# Tuning a minibinder against the terminase small subunit

Target, the terminase small subunit from Alphaproteobacteria: MNEELGPAPDWMDEGQRDAWNVISKEIPWLNSSHRALVEIAATIRARLMAGQDVGVQALNLLRQCLGQMGATPADASKAGAKPDGESKDPADEFF

Starting binder, 65 residues: MSEEEKRKARMIRFLRSIIEVFKIFIKKIKRKARKEGDEAALAFPLEVEEALKEWHAEVEEAAAQ

The two are predicted to dock like this:
Amino acid sequence: MNEELGPAPDWMDEGQRDAWNVISKEIPWLNSSHRALVEIAATIRARLMAGQDVGVQALNLLRQCLGQMGATPADASKAGAKPDGESKDPADEFF
Amino acid sequence: MSEEEKRKARMIRFLRSIIEVFKIFIKKIKRKARKEGDEAALAFPLEVEEALKEWHAEVEEAAAQ
Repeated sequence: MNEELGPAPDWMDEGQRDAWNVISKEIPWLNSSHRALVEIAATIRARLMAGQDVGVQALNLLRQCLGQMGATPADASKAGAKPDGESKDPADEFF
Repeated sequence: MSEEEKRKARMIRFLRSIIEVFKIFIKKIKRKARKEGDEAALAFPLEVEEALKEWHAEVEEAAAQ
């Protein structure tokens, strides 16, 4: 039986709870095993929405949490992932 | 549109929405620093902006594939 992500934790304030709901809606495959990741991501997003300090470390942590939840450009693209090295990126930029 | 294409579009839209929030945040911090004449305060939002540009480029590259 798959366990759903569930509602935002009770300790969350209104802004954090709003961020939790946005993330939950946009990443529908989340389940209870992702709760800690969503807690971190929602907290950072709420800080950002409130205009509080969100520095490079917090930005990178948010990016990492989203990646572990499967919300990255790499997971969003199935068409042959480009390995490092000489890719077609320069030609794509040209066109 | 296939389910895979729908998932990709949803993720790109979501990531772009987050990046837009960061852009608004950076703009507000820059505006405050300039209004107060605090040039040293610009270092913080410029660092965040640089990191954000790297993330944004990743998202847009994936969107173009």

The binder's two helices lie across a largely hydrophobic site. The target offers a helical face bearing Leu59, Leu62, Arg63 and Leu66, flanked by Glu26 and Trp29 on one side and by Leu48 and the Gly51–Gly55 loop on the other.

All structures and outcomes here are computed, not measured. Each variant makes replacements in the current lead, the best binder so far.

## The central helical face and its borders

Problem: Binder Trp55 rests against target Leu59, Arg63 and Leu66. Does p.Trp55Leu outperform the starting design?

Solution: No, it is predicted to underperform. No reliable complex emerges; leucine is probably too small to span this surface.

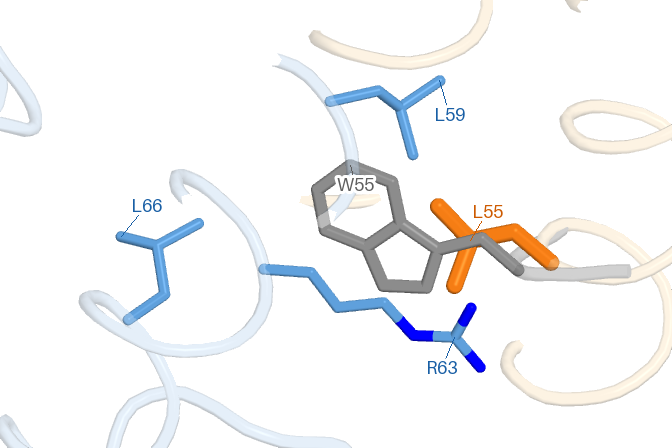
p.Trp55Leu overlaid on the earlier pose by target Leu59, Arg63 and Leu66 (old side chain gray, new orange, target blue). Each close-up shows one of several predicted models, with close polar atoms joined by dashes; the text goes by what most predictions agree on, which may be fewer bonds.

Problem: Binder Arg10 pairs with target Glu26, Phe22 meets target Leu48, Val54, Leu59 and Leu62, and Ala51 touches target Val56 and Leu59. Is combining p.Arg10His, p.Phe22Ile and p.Ala51Gly an improvement?

Solution: No, it is a predicted step backward, with uncertain placement. Lost aromatic packing may contribute, but no replacement is isolated.

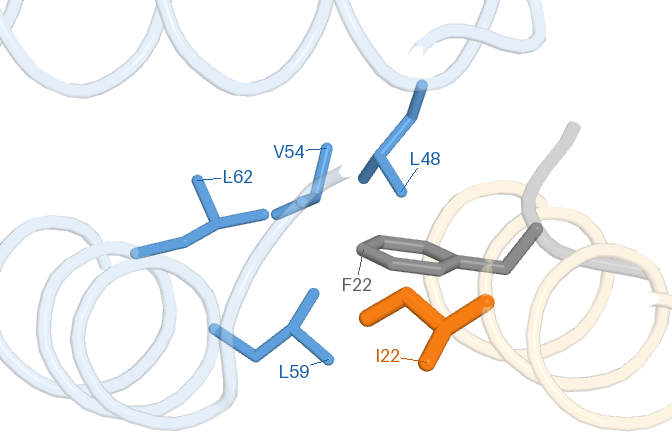
p.Phe22Ile beside target Leu48, Val54, Leu59 and Leu62.

Problem: Binder Ile18 grazes target Arg45, Leu62 and Leu66 near binder Phe22's patch, while binder Val48 meets target Gly55. Do p.Ile18Val, p.Phe22Ile and p.Val48Ser together affect binding?

Solution: They seem to: predicted binding weakens. No dependable pose results, perhaps because shrinking three side chains underfills the interface.

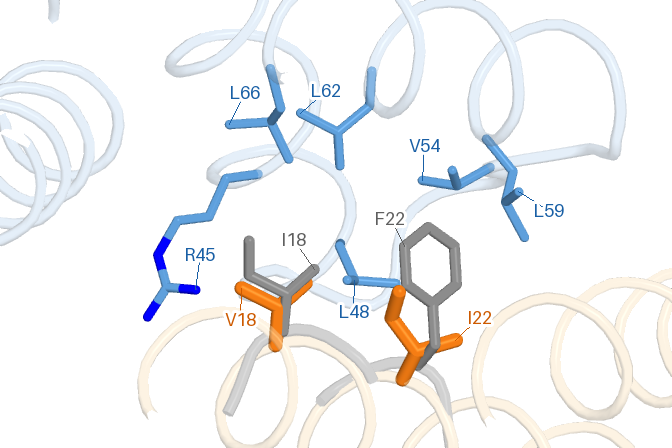
p.Phe22Ile and p.Ile18Val overlaid on the earlier pose by target Arg45, Leu48 and Leu62.

Problem: Binder Glu47 brushes target Val56. Does p.Glu47Asp weaken or strengthen binding?

Solution: Neither; predicted binding is steady. Aspartate keeps the charge and the glancing contact, though binder Arg10 loses its salt bridge to target Glu26.

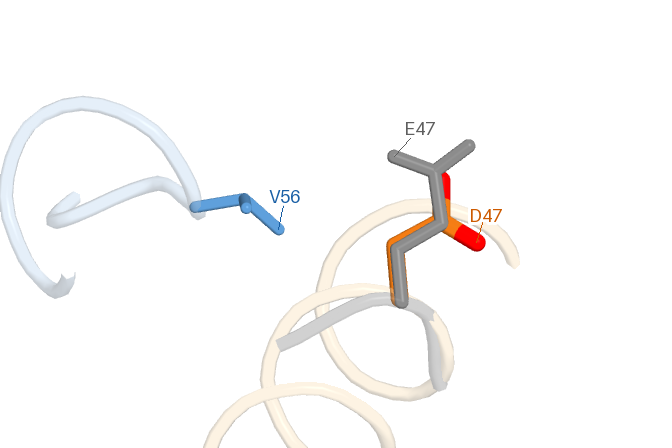
p.Glu47Asp beside target Val56.

Problem: Binder Glu4 has no lasting contact, Phe25 covers target Leu48 and the adjacent loop, and Trp55 covers the central face. Do p.Glu4Gln, p.Phe25Tyr and p.Trp55Asp together enhance affinity?

Solution: No, predicted affinity is diminished, and the pose is unreliable. Losing Trp55 is a plausible cause, given the earlier leucine result.

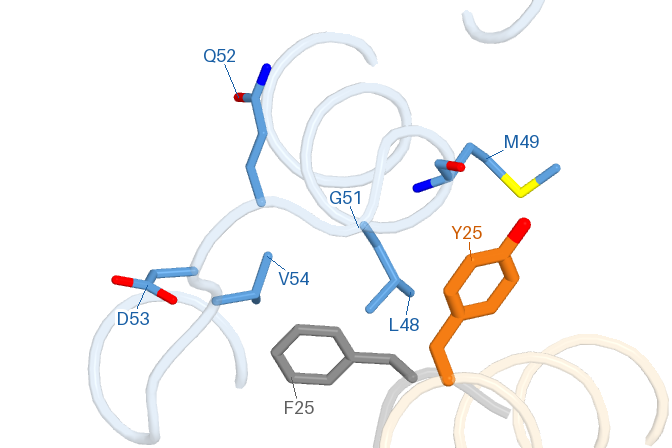
p.Phe25Tyr overlaid on the earlier pose by target Leu48, Met49 and Gly51–Val54.

## Around target Trp29

Problem: Binder Arg10 bonds to target Lys25 and Glu26, Met11 touches target Trp29, Ala71 and Ala76, and Phe14 meets target Glu26, Ile27 and Leu66. Does combining p.Arg10Ala, p.Met11Ile and p.Phe14Leu outperform the current lead?

Solution: No, predicted performance is on par. Ala10 forfeits those bonds and Leu14 misses target Leu66. New packing, including Ile11 against target Asp75, may compensate.

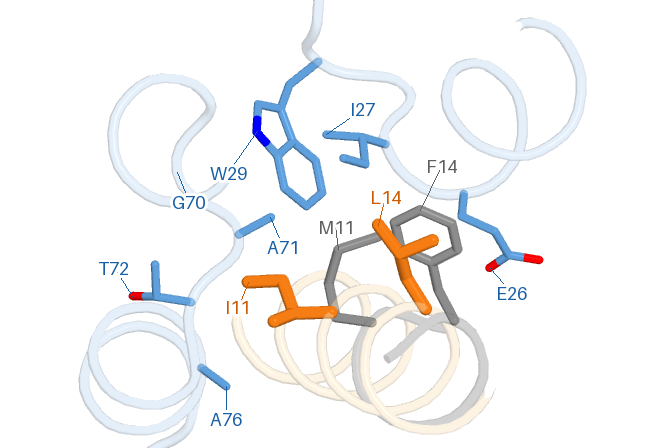
p.Met11Ile and p.Phe14Leu near target Glu26, Ile27, Trp29 and Ala76.

Problem: Binder Arg7 leans on target Trp29. Is p.Arg7Ser an improvement?

Solution: No, it is modelled as on par. Serine only skims target Trp29 and Ala76, suggesting the arginine's packing is dispensable.

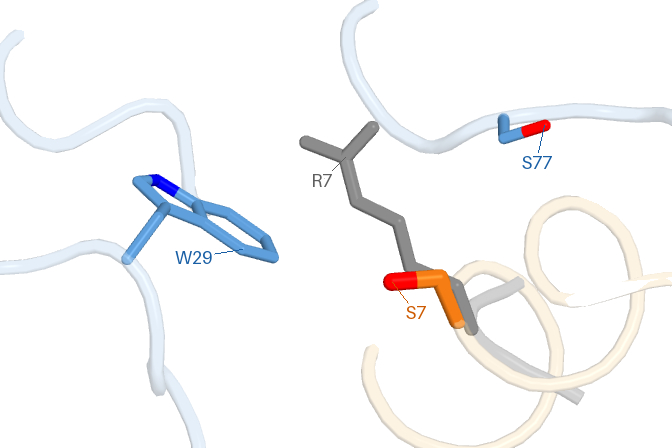
p.Arg7Ser near target Trp29 and Ser77, with the old binder overlaid on the new pose.

## Target Leu48, Leu66 and the loop between

Problem: Binder Val21 touches target Leu48 and Met49. Does p.Val21Leu affect binding?

Solution: It seems to: predicted binding improves, making this the current lead. Leucine keeps both contacts and adds target Arg45, so its longer reach probably helps.

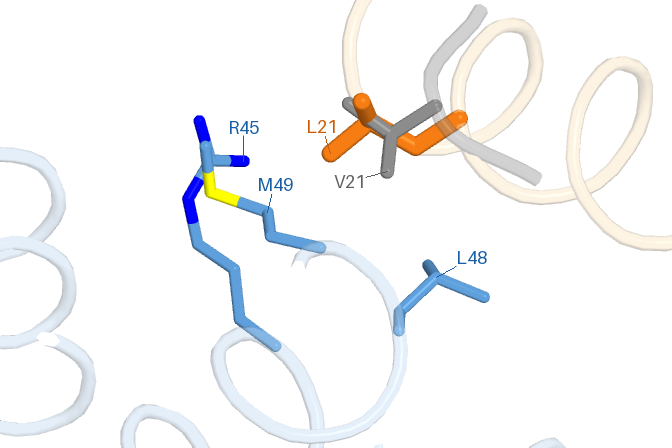
p.Val21Leu beside target Arg45, Leu48 and Met49.

Problem: Binder Arg10 bonds to target Lys25 and Glu26, Phe25 covers target Leu48, Asp53 and Val54, and binder Ile26 has no consistent target partner. Do p.Arg10Ala, p.Phe25Trp and p.Ile26Val together weaken or strengthen binding?

Solution: They sharply weaken predicted binding. Without a trustworthy pose, contacts cannot explain the drop or assign blame.

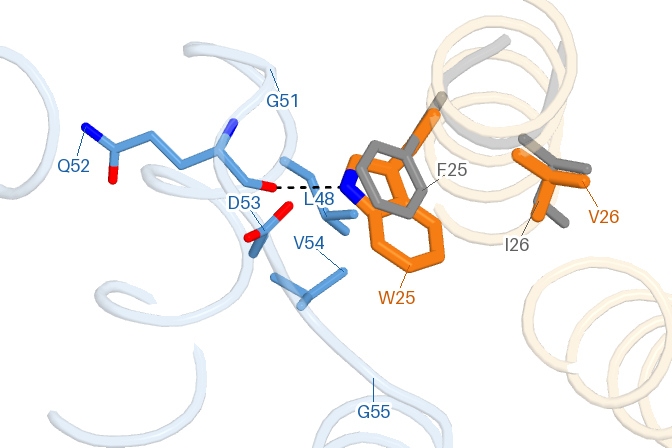
p.Phe25Trp and p.Ile26Val with target Leu48 and Gly51–Gly55.

Problem: Binder Leu15 sits against target Thr72 and Pro73. Does p.Leu15Met enhance affinity?

Solution: Yes, predicted affinity is greatly enhanced, and this becomes the current lead. Binder Met15 and Met11 now reach target Leu66, while binder Arg10 gains target Pro28 and Trp29. Removing the branched leucine may let the helix settle more favorably.

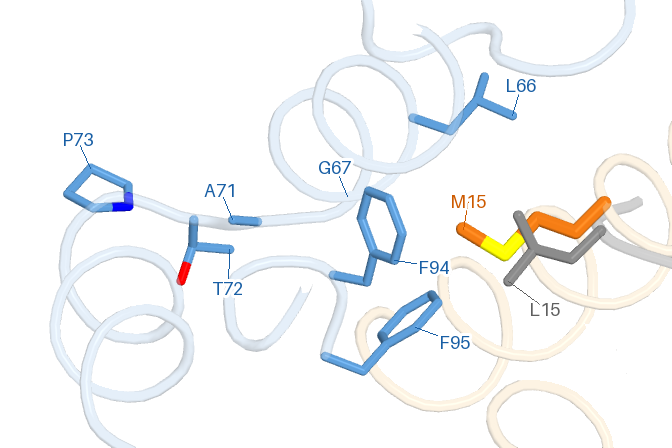
p.Leu15Met with target Leu66, Thr72 and Pro73.

Problem: Binder Met15 touches target Leu66, Ile18 meets target Arg45, and Phe25 covers target Leu48 and Gln52–Val54. Does combining p.Met15Gln, p.Ile18Phe and p.Phe25Trp outperform the current lead?

Solution: No, computed performance is on par. Phe18 adds target Leu48 and Leu62, and Trp25 hydrogen-bonds to target Gln52's backbone. Gln15's looser contact and a lost bond from binder Arg10 to target Lys25 might offset these gains.

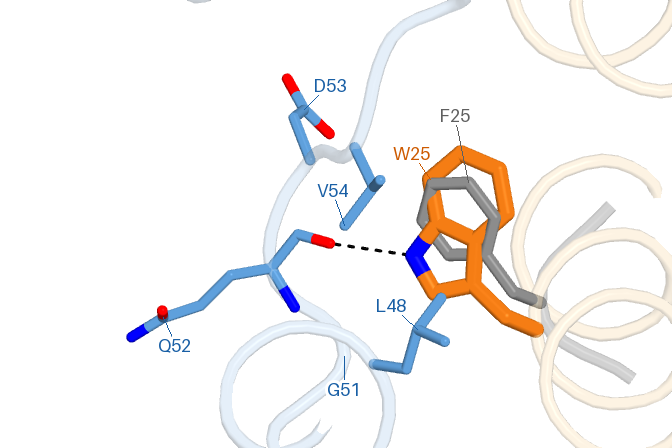
p.Phe25Trp beside target Leu48 and Gly51–Val54.

Problem: Binder Phe44 lies over target Asp53, Val54 and Gly55. Is p.Phe44Asn an improvement?

Solution: No, the prediction is a step backward. Asparagine hydrogen-bonds to target Asp53 and the binder shifts. One polar bond apparently cannot replace a ring's broad cover.

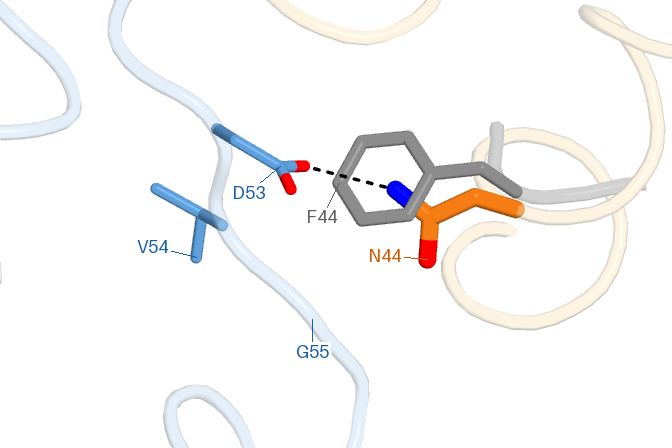
p.Phe44Asn by target Asp53–Gly55, with the old binder overlaid on the new pose.

Problem: Binder Phe14 meets target Ile23, Glu26, Ile27 and Leu66; binder Ile18 and Phe25 still touch target Arg45 and the loop, respectively. Do p.Phe14Leu, p.Ile18Phe and p.Phe25Trp together affect binding?

Solution: They seem to: modelled binding improves, and all three join the current lead. Leu14 keeps the hydrophobic partners, Phe18 spans target Ala41, Arg45, Leu62 and Leu66, and Trp25 bonds to target Gln52's backbone. Binder Ser17 also bonds to target Arg45. A smaller residue at 14 may make room for the ring one turn away, though the credit belongs to the combination.

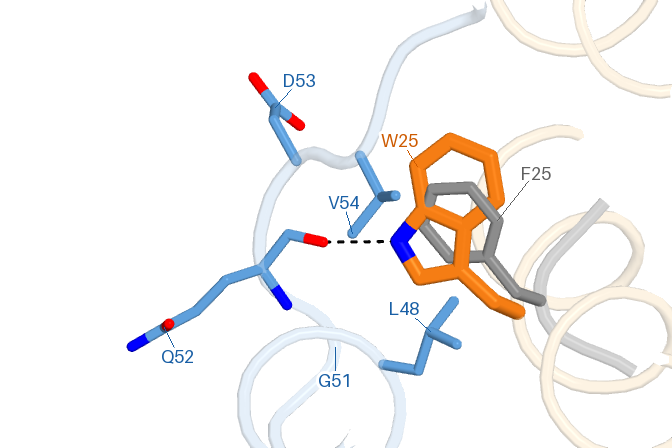
p.Phe25Trp with target Leu48 and Gly51–Val54.

## Around target Leu66 and the rim

Problem: Binder Met11 nestles among target Ile27, Trp29, Leu66, Met69 and Gly70. Does p.Met11Leu weaken or strengthen binding?

Solution: Neither; predicted binding holds steady. Leucine retains only target Leu66, while binder Trp55 regains target Leu59. The contacts do not readily explain this tolerance.

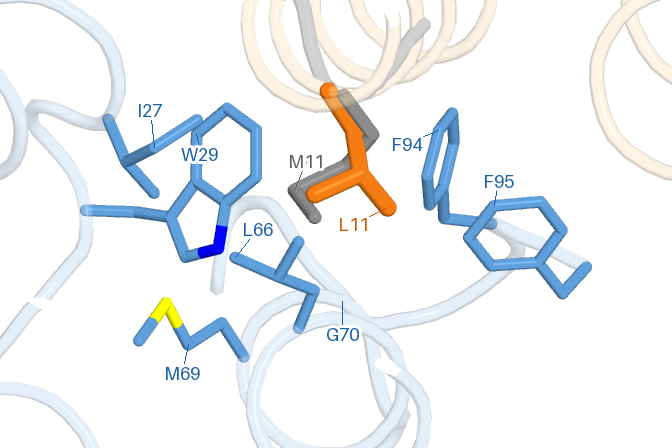
p.Met11Leu among target Ile27, Trp29, Leu66 and Met69.

Problem: Binder Glu4 makes no persistent target contact. Does p.Glu4Lys enhance affinity?

Solution: No, expected affinity is comparable. Lysine just brushes target Glu93, and new packing elsewhere against target Phe94 and Phe95 apparently adds little.

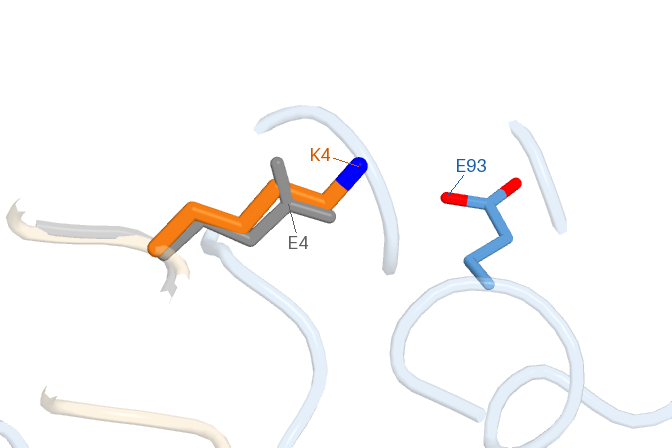
p.Glu4Lys near target Glu93.

Problem: Binder Met15 rests on target Leu66. Does p.Met15Gln alone outperform the current lead?

Solution: No, it is predicted to be on par. Glutamine only grazes target Leu66, while binder Ala51 and Trp55 regain target Leu59. Methionine's earlier benefit may therefore owe more to flexibility than to its own contact.

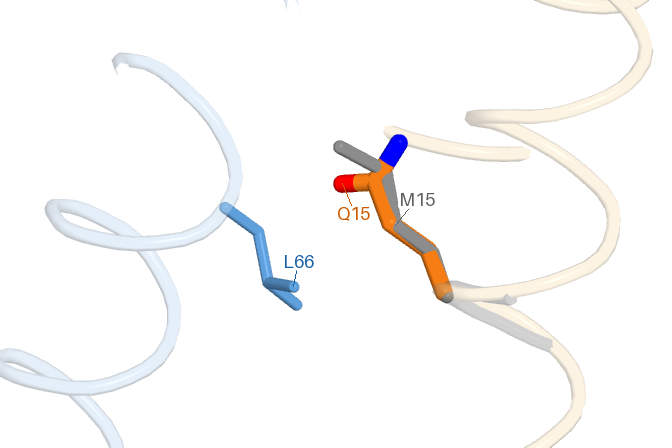
p.Met15Gln beside target Leu66.

Problem: Binder Ala51 touches target Val56. Is p.Ala51Arg an improvement?

Solution: No, the prediction is level. Arginine adds packing with target Leu59 and a hydrogen bond to target Asn60, but repulsion from target Arg63 may cancel the benefit.

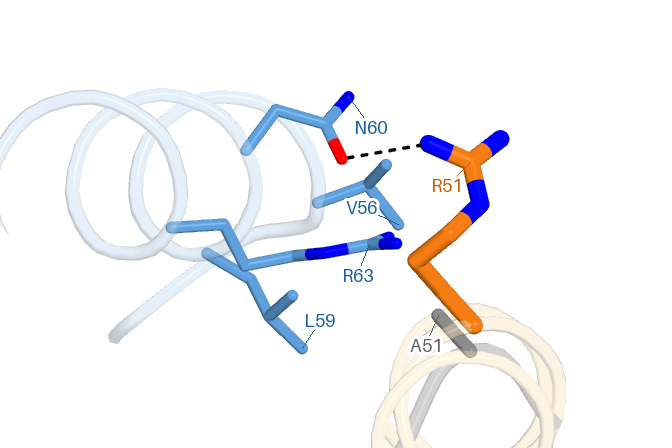
p.Ala51Arg beside target Val56, Leu59, Asn60 and Arg63.

## The whole interface

The best design carries p.Phe14Leu, p.Leu15Met, p.Ile18Phe, p.Val21Leu and p.Phe25Trp. It is predicted to bind far better than the start, with a confidently modelled interface.

Final sequence: MSEEEKRKARMIRLMRSFIELFKIWIKKIKRKARKEGDEAALAFPLEVEEALKEWHAEVEEAAAQ

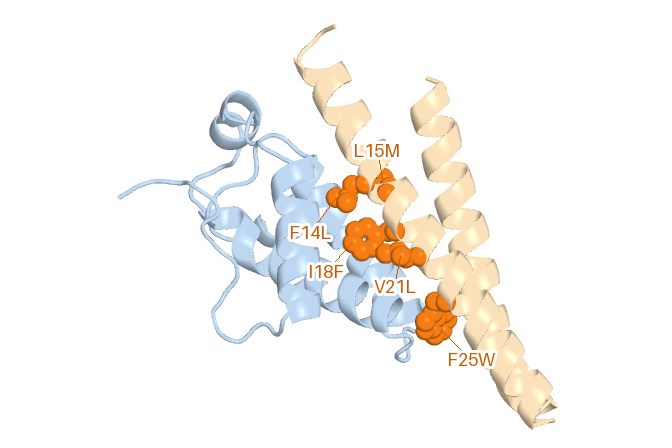
The final complex, target pale blue and binder pale orange, with side chains that differ from the start as orange spheres.

The predictions favor broad hydrophobic cover. Binder Phe22 and Trp55 sit on the target's leucine-rich face, and binder Phe44 covers the loop. Leucine suits binder position 21, and methionine beats leucine at 15, where glutamine also serves in the final design. Binder Leu14, Phe18 and Trp25 are favored as a set, since other combinations containing them bring no gain.

At the edges, binder Arg10 and Arg13 pair with target Glu26, and binder Glu58 with target Arg63, although Arg10's bridge appears dispensable. Binder positions 4, 7, 11, 47 and 51 tolerate the single replacements tried. The predictions argue against smaller or polar residues in place of Trp55 and Phe44, and probably against shrinking Phe22, which changes only alongside other positions.